# Mutating a minibinder against an Acidaminobacter cAMP-binding domain

The target was an Acidaminobacter cAMP-binding domain of the kind found in CRP or in regulatory subunits of cAMP-dependent protein kinases.

Target sequence: MSRSEAVTSPLIQSLLHVLPEAVLTEWLHTGEARYHTFEAEALVYLAGDPCTAVDLVVEGEIAVEKLDEEGRLTRISQFGKGEVFGANLIFSGLKHFPFGVTALKPSKLLRVEPDALIKLTMQDRAVLLSLLKAISIKSFALSQGIDYLTGRSIEDKVLIYLKQNLPKGETRLKLPHSKKALAEYLDVSRTSLSRALREMKASGIIDYDRATITLLKP

Starting binder: SRRYMKKVKEYGEAFAKNPEKHPAAREILRKSFNAAGYDLPEGKSLEEFVEDLKKVLEKVKEALK

Folding the sequences together gives this model.
């Protein structure tokens, strides 16, 4: 069986990469976007807080954590550099954080007014696709039973990418772009991606060459 | 657990600093502190709740030392 081209070819860059500098500058002047910084362990949102913005993680790591009435703290989801949170609450109409949101390490967020972001997506295809990617990756991971929400590693990101792009019934994916471009798509360093691929190959999870990745453990 | 208590303390401190910013958090906090063994009664005014919360926060701070 021949390899098939990935459905998401060409590469869809993260919102952090595609947001035009001129637009960001204007938003910062108008107040349609604002930066906020947080120290490690700082509270970003309290459970029940209204969700009035889409947050882009510029730097750091953000966790969503549930405090239950039985005295347990449960990690629900996690967001790293280039990832977006709050969009699901805005676009679903829920508009409140069901759980608390904490910075796991020093973090910088760009908080964007939803209407400003929506307007930009109507004018800029790359921005629209990046937002759709941000939501779609999380949805796809849940449908595949991949624990995207806990202990996210470069290995997990690679597995999500493969399952998102492999045609049904196939195990070999032709990469539509370089390993450097893949690293940028996954928001990891080139060096870290190379190490992860070597470890996954050594563990028998994948095989790969310069143009393809094959999933060996379904 | 100790991590749960630290997080509940952080929630309580954020609420006490700016209660009107967190309109849906009061009942979550009351239940969370009660689950941790610290009494925060129902039926109080917001001002009374914040006063009680501050007293509980001092107890939690001491317990976490």
């Amino acid at each position: 069986m021949s390899r098939s081209e990935a459905v998401t070819s060409p590469l869809i860059q993260s919102l952090l990469h595609v947001l035009p500098e001129a637009v960001l500058t204007e938003w910062l002047h108008t107040g349609e976007a604002r930066y906020h910084t947080f120290e490690a362990e700082a509270l970003v949102y309290l459970a029940g807080d209204p969700c009035t913005a889409v947050d882009l993680v510029v730097e750091g790591e953000i966790a969503v954590e549930k405090l239950d009435e039985e005295g347990r703290l449960t990690r629900i989801s996690q967001f790293g550099k280039g990832e977006v949170f709050g969009a699901n609450l805005i676009f679903s109409g829920l508009k409140h954080f069901p759980f608390g949101v904490t910075a796991l390490k020093p973090s910088k967020l760009l908080r964007v007014e939803p209407d400003a972001l929506i307007k930009l997506t109507m004018q800029d295809r790359a921005v629209l696709l990046s937002l759709l990617k941000a939501i779609s990756i999380k949805s796809f991971a849940l449908s595949q039973g991949i624990d995207y929400l806990t202990g996210r590693s470069i290995e997990d990101k690679v597995l999500i990418y493969l399952k998102q792009n492999l045609p049904k019934g196939e195990t070999r994916l032709k990469l539509p772009h370089s390993k450097k471009a893949l690293a940028e798509y996954l928001d990891v360093s080139r060096t870290s991606l190379s190490r992860a691929l070597r470890e996954m190959k050594a563990s028998g999870i994948i095989d790969y060459d310069r143009a393809t990745i094959t999933l060996l453990k379904p | 657990s100790r991590r749960y208590m630290k997080k509940v303390k952080e929630y309580g401190e954020a609420f006490a600093k700016n209660p009107e910013k967190h309109p849906a958090a009061r009942e979550i906090l009351r239940k969370s502190f009660n689950a941790a063994g610290y009494d925060l009664p129902e039926g109080k005014s917001l001002e009374e709740f914040v006063e009680d919360l501050k007293k509980v926060l001092e107890k939690v701070k001491e317990a976490l030392k």

All structures and binding changes were computed, not measured in the laboratory.

## Round 1: A to G at position 24, I to S at position 28

The binder's A24, in a loop, rested against target G48, while I28, in helix 2, touched target A47. In the model, the two mutations appeared to improve binding, and the variant became the incumbent.

G24 only grazed the target, and S28 still touched A47. Binder S32 gained contact with target L67, while V8 lost it and Y11 lost its hydrogen bond to the target's G100 backbone. Smaller residues may have let helix 2 settle differently, though neither mutation was tested alone.

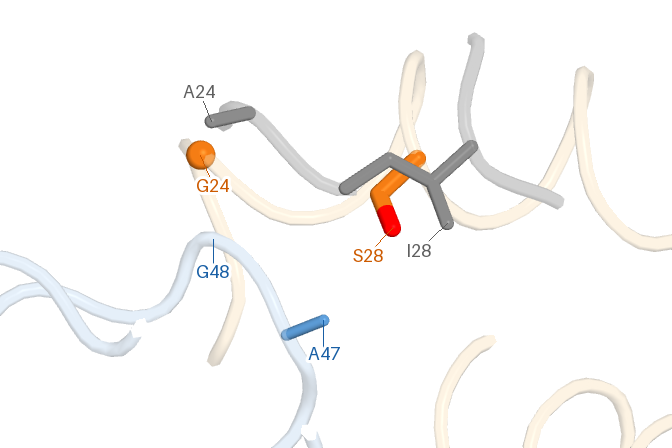
A to G at position 24 and I to S at position 28 near target A47 and G48, with old side chains gray, new ones orange and target residues blue. The close-ups each come from a single predicted structure, whose polar contacts are dashed; the text follows the consensus of the predictions, so the two can differ.

## Round 2: A to Y at position 25

Binder A25, in helix 2, lay against target L46. The prediction for tyrosine was a loss of binding, so the incumbent stayed.

Y25 reached target L46, A47 and L67 and hydrogen-bonded to the A47 backbone, but the binder shifted. Despite new bonds elsewhere, its Y4 lost hold of target L67, D68 and G71. The large ring probably gained its contacts by displacing better ones.

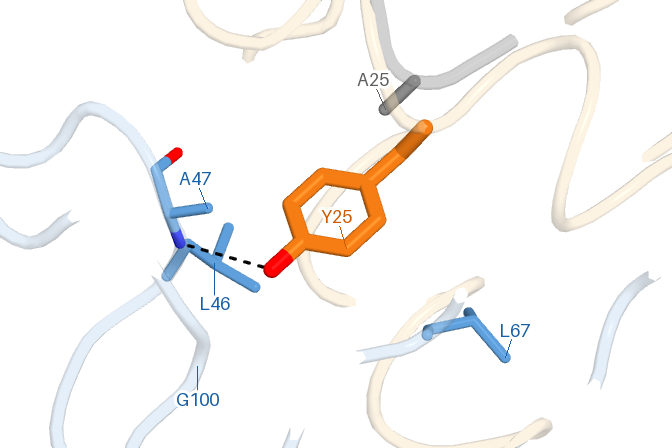
A to Y at position 25 near target L46, A47, L67 and G100, with the old binder laid onto the new pose.

## Round 3: Y to H at position 11

Binder Y11, in helix 1, touched target L43, L46, L67 and G100. Histidine made the binder a better predicted partner and was carried forward.

H11 gave up G100 but kept all three leucines, and binder V8 regained target L67. The smaller ring may have fitted this hydrophobic patch more comfortably.

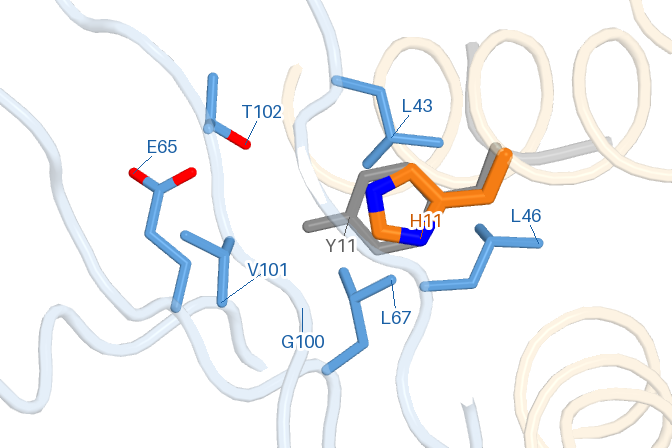
Y to H at position 11 near target L43, L46, L67 and G100.

## Round 4: Y to R at position 4

Binder Y4, in helix 1, lay against target L67, G71, R72 and L73 and hydrogen-bonded to the D68 backbone. With arginine, the binder was expected to bind far more weakly than the incumbent, which stayed.

The variant could not be placed reliably on the target. A flexible, charged chain was probably a poor substitute for the broad phenolic ring.

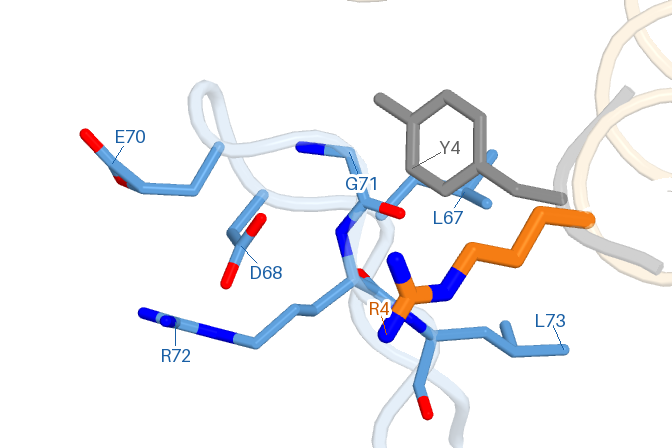
Y to R at position 4 near target L67, D68 and G71 to L73, with the variant laid onto the earlier pose.

## Round 5: S to K at position 32

Binder S32, in helix 2, touched target L67. Lysine rendered the binder much less potent in the prediction and was discarded.

K32 still met L67, but binder F15 lost target L46, and binder K31 lost its salt bridge to target E69. A long, charged side chain beside the leucine may have disturbed the surrounding fit.

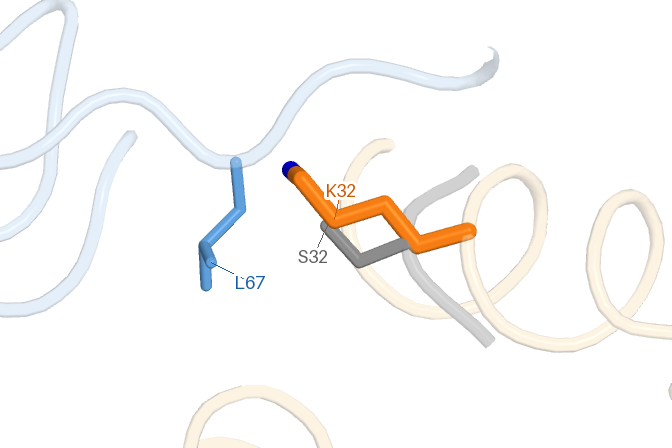
S to K at position 32 beside target L67.

## Round 6: Y to V at position 4

This mutation replaced the binder tyrosine that spanned target L67 and G71 to L73 and bonded to D68. The modelled variant seemed a far weaker binder, and Y4 was retained.

No dependable pose emerged. Valine is hydrophobic but short and lacks a hydroxyl, so this result and the arginine one suggested that the site needed tyrosine's shape, its hydrogen bond, or both.

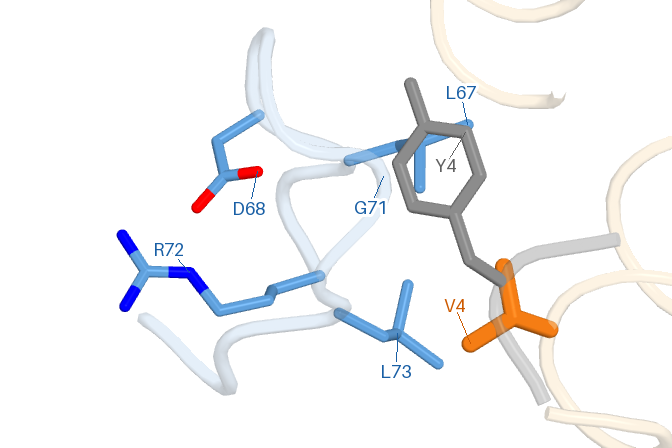
Y to V at position 4 near target L67, D68 and G71 to L73.

## Round 7: S to R at position 32

Arginine replaced the small binder serine next to target L67. In the model, this left the binder far worse at binding, and the incumbent stood.

The binder's placement became uncertain. Like lysine, arginine probably brought too much bulk, and perhaps unwelcome charge, to a hydrophobic surface.

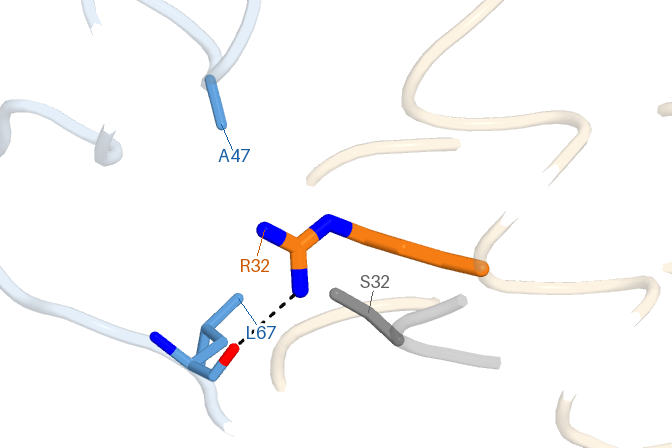
S to R at position 32 near target A47 and L67.

## Round 8: E to Q at position 10

Binder E10, in helix 1, only brushed target E41. The computed verdict on glutamine was a gain, making this variant the incumbent.

Q10 hydrogen-bonded to the E41 backbone, and binder K7 recovered a hydrogen bond to target T102 seen in the starting design. The amide likely helped by supplying a hydrogen-bond donor and removing a negative charge near the target's glutamate.

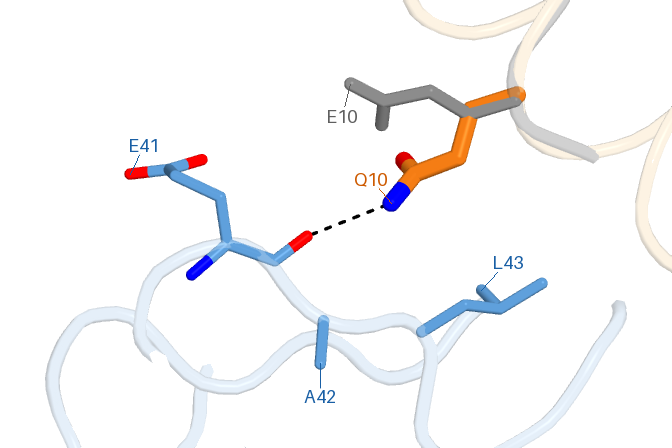
E to Q at position 10 near target E41, A42 and L43.

## Round 9: Q to V at position 10

Binder Q10 held the backbone of target E41. Valine was predicted to make the binder bind less well, so glutamine stayed.

V10 scarcely reached E41 or L43, and the contacts from binder K7 to target T102 and from binder V8 to target L67 lapsed. Valine is also neutral, which suggested that glutamine's reach and hydrogen bond mattered beyond the removal of charge.

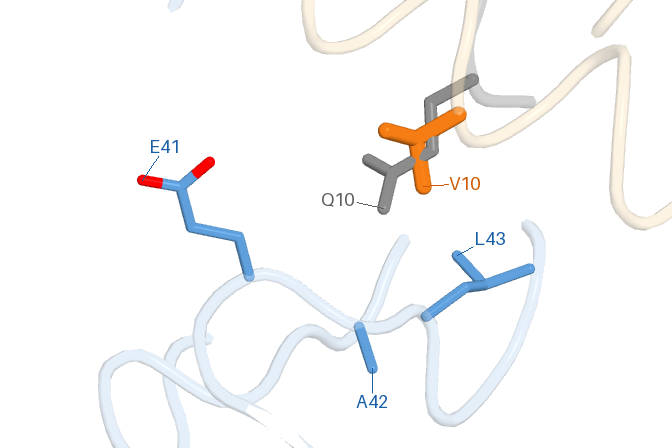
Q to V at position 10 near target E41, A42 and L43.

## Round 10: S to H at position 32

Histidine took the place of binder S32, the neighbor of target L67. This binder was predicted to bind far more weakly than the incumbent and was set aside.

Its position on the target was unresolved. Because histidine is mostly uncharged, size was the simplest explanation shared with lysine and arginine.

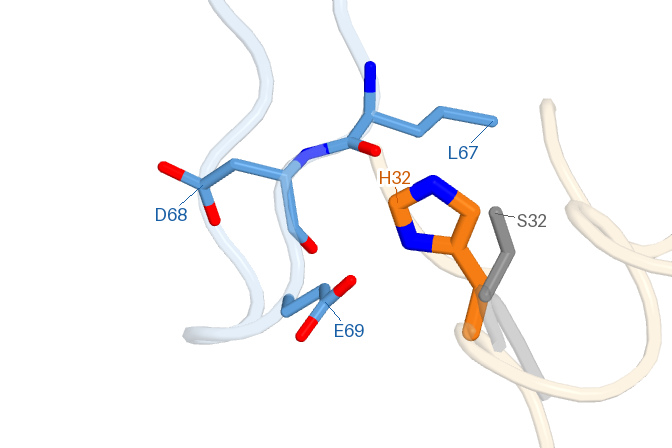
S to H at position 32 near target L67, D68 and E69, with the variant laid onto the earlier pose.

## Round 11: K to I at position 7, A to Y at position 35

Binder K7, in helix 1, formed a salt bridge with target E65, hydrogen-bonded to T102 and touched L67 and L73. Binder A35, in helix 2, met target E69. Together the mutations sharply lowered predicted potency, and neither was kept.

I7 retained the leucines but neither polar bond, while Y35 touched D68 and E69. Binder H11 lost target L67, and binder K31 lost target E69. Removing lysine's bonds was a plausible cause, though the tyrosine may have contributed.

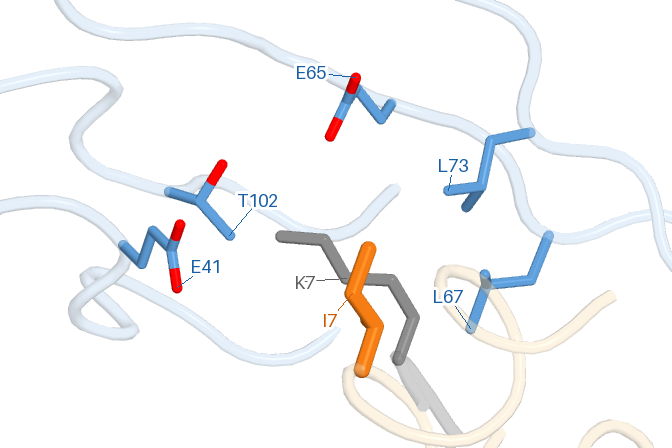
K to I at position 7 near target E41, E65, L67, L73 and T102.

## Round 12: Y to R at position 4, F to W at position 15, A to E at position 35

Binder Y4 covered target L67 and G71 to L73, F15 in helix 1 touched target L46, and A35 touched target E69. The modelled variant looked a far weaker binder, leaving the incumbent in place.

No credible pose was found. Arginine at position 4 had done this alone, so little could be learned about the other two mutations.

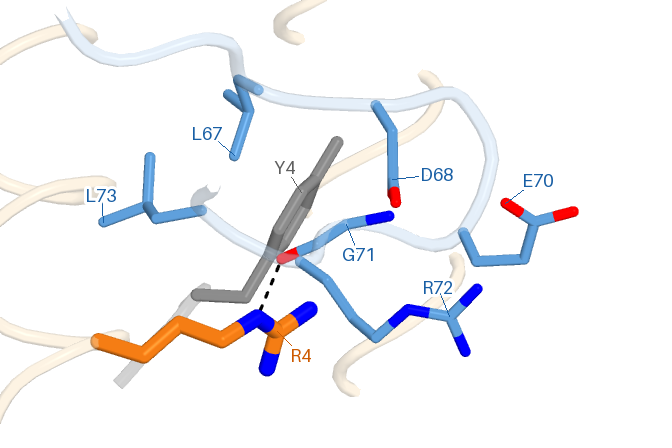
Y to R at position 4 near target L67, D68 and E70 to L73.

## Round 13: A to V at positions 14 and 35, A to L at position 36

Binder A14, in helix 1, grazed target L43. In helix 2, A35 met target E69, and A36 had no consistent contact. The mutations appeared to strengthen binding in the model, and all three entered the incumbent.

V14 packed against target L43 and L46, binder Q10 also reached L43, V35 kept E69, and L36 still made no steady contact. Binder Y4 lost target L73, and binder K31 lost its contact and salt bridge with E69. Fuller coverage of L43 and L46 may have outweighed these losses, but no single mutation could be credited.

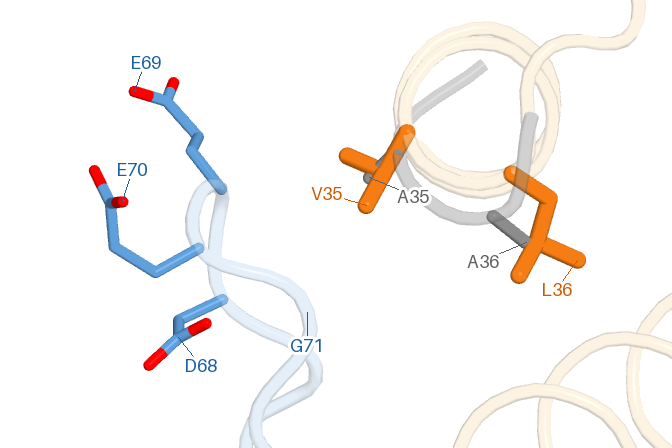
A to V at position 35 and A to L at position 36 near target D68 to G71.

## Round 14: Q to N at position 10, F to E at position 15, V to I at position 35

Binder Q10 engaged target E41 and L43, F15 touched L46, and V35 touched E69. The predicted result was a large loss of binding, and the incumbent remained.

The variant had no trustworthy pose. A shorter amide might have missed E41, and glutamate would ill suit a leucine surface, but the effects were not separated.

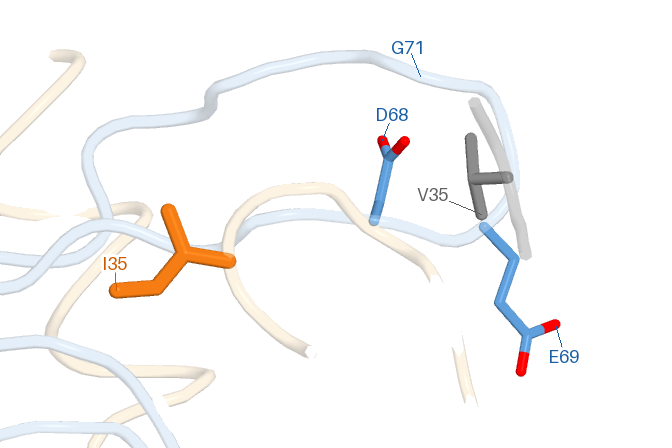
V to I at position 35 near target D68, E69 and G71, with the variant laid onto the earlier pose.

## Round 15: Q to F at position 10, H to L at position 22, A to D at position 25

Binder Q10 bonded to target E41. The binder's loop residue H22 touched target L46 and hydrogen-bonded to D49, and A25 also met L46. These mutations made predicted binding far worse and were dropped.

No reliable arrangement emerged. They removed two hydrogen-bonding side chains and put a charge beside L46, any of which could have been responsible.

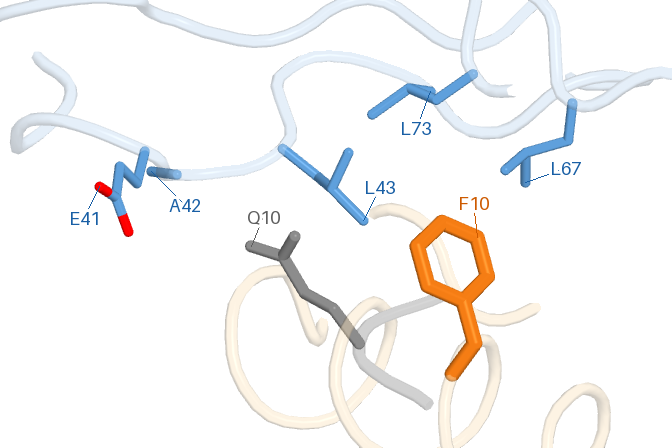
Q to F at position 10 near target E41, L43, L67 and L73, with the variant laid onto the earlier pose.

## The final design

The best design came from round 13 and carried Q10, H11, V14, G24, S28, V35 and L36. Its interface was confidently modelled, and its predicted binding was far better than that of the starting binder.

Final sequence: SRRYMKKVKQHGEVFAKNPEKHPGARESLRKSFNVLGYDLPEGKSLEEFVEDLKKVLEKVKEALK

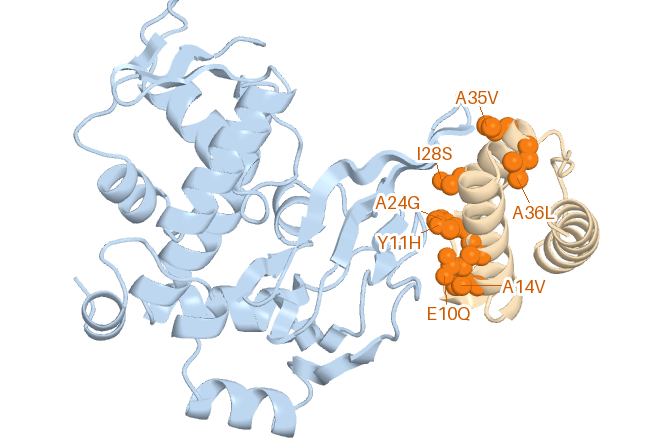
The final complex, with the target pale blue, the binder pale orange and side chains differing from the start as orange spheres.

## What this target wants from a binder

The predictions favored covering target L43, L46 and L67 with uncharged side chains, supplied mainly by binder V8, H11, V14 and F15. Around these, they favored well-placed polar groups: Y4 against L67, G71 and R72 and bonded to the D68 backbone, K7 paired with E65 and T102, and Q10 bonded to the E41 backbone. Binder H22 also bonded to target D49, although it and K7 were replaced only alongside other residues.

Along helix 2, the predictions favored compact residues: A25 against target L46, S28 against A47, serine at position 32 and V35 against E69. They argued against replacing Y4, giving up the glutamine at position 10, or adding bulk at positions 25 and 32.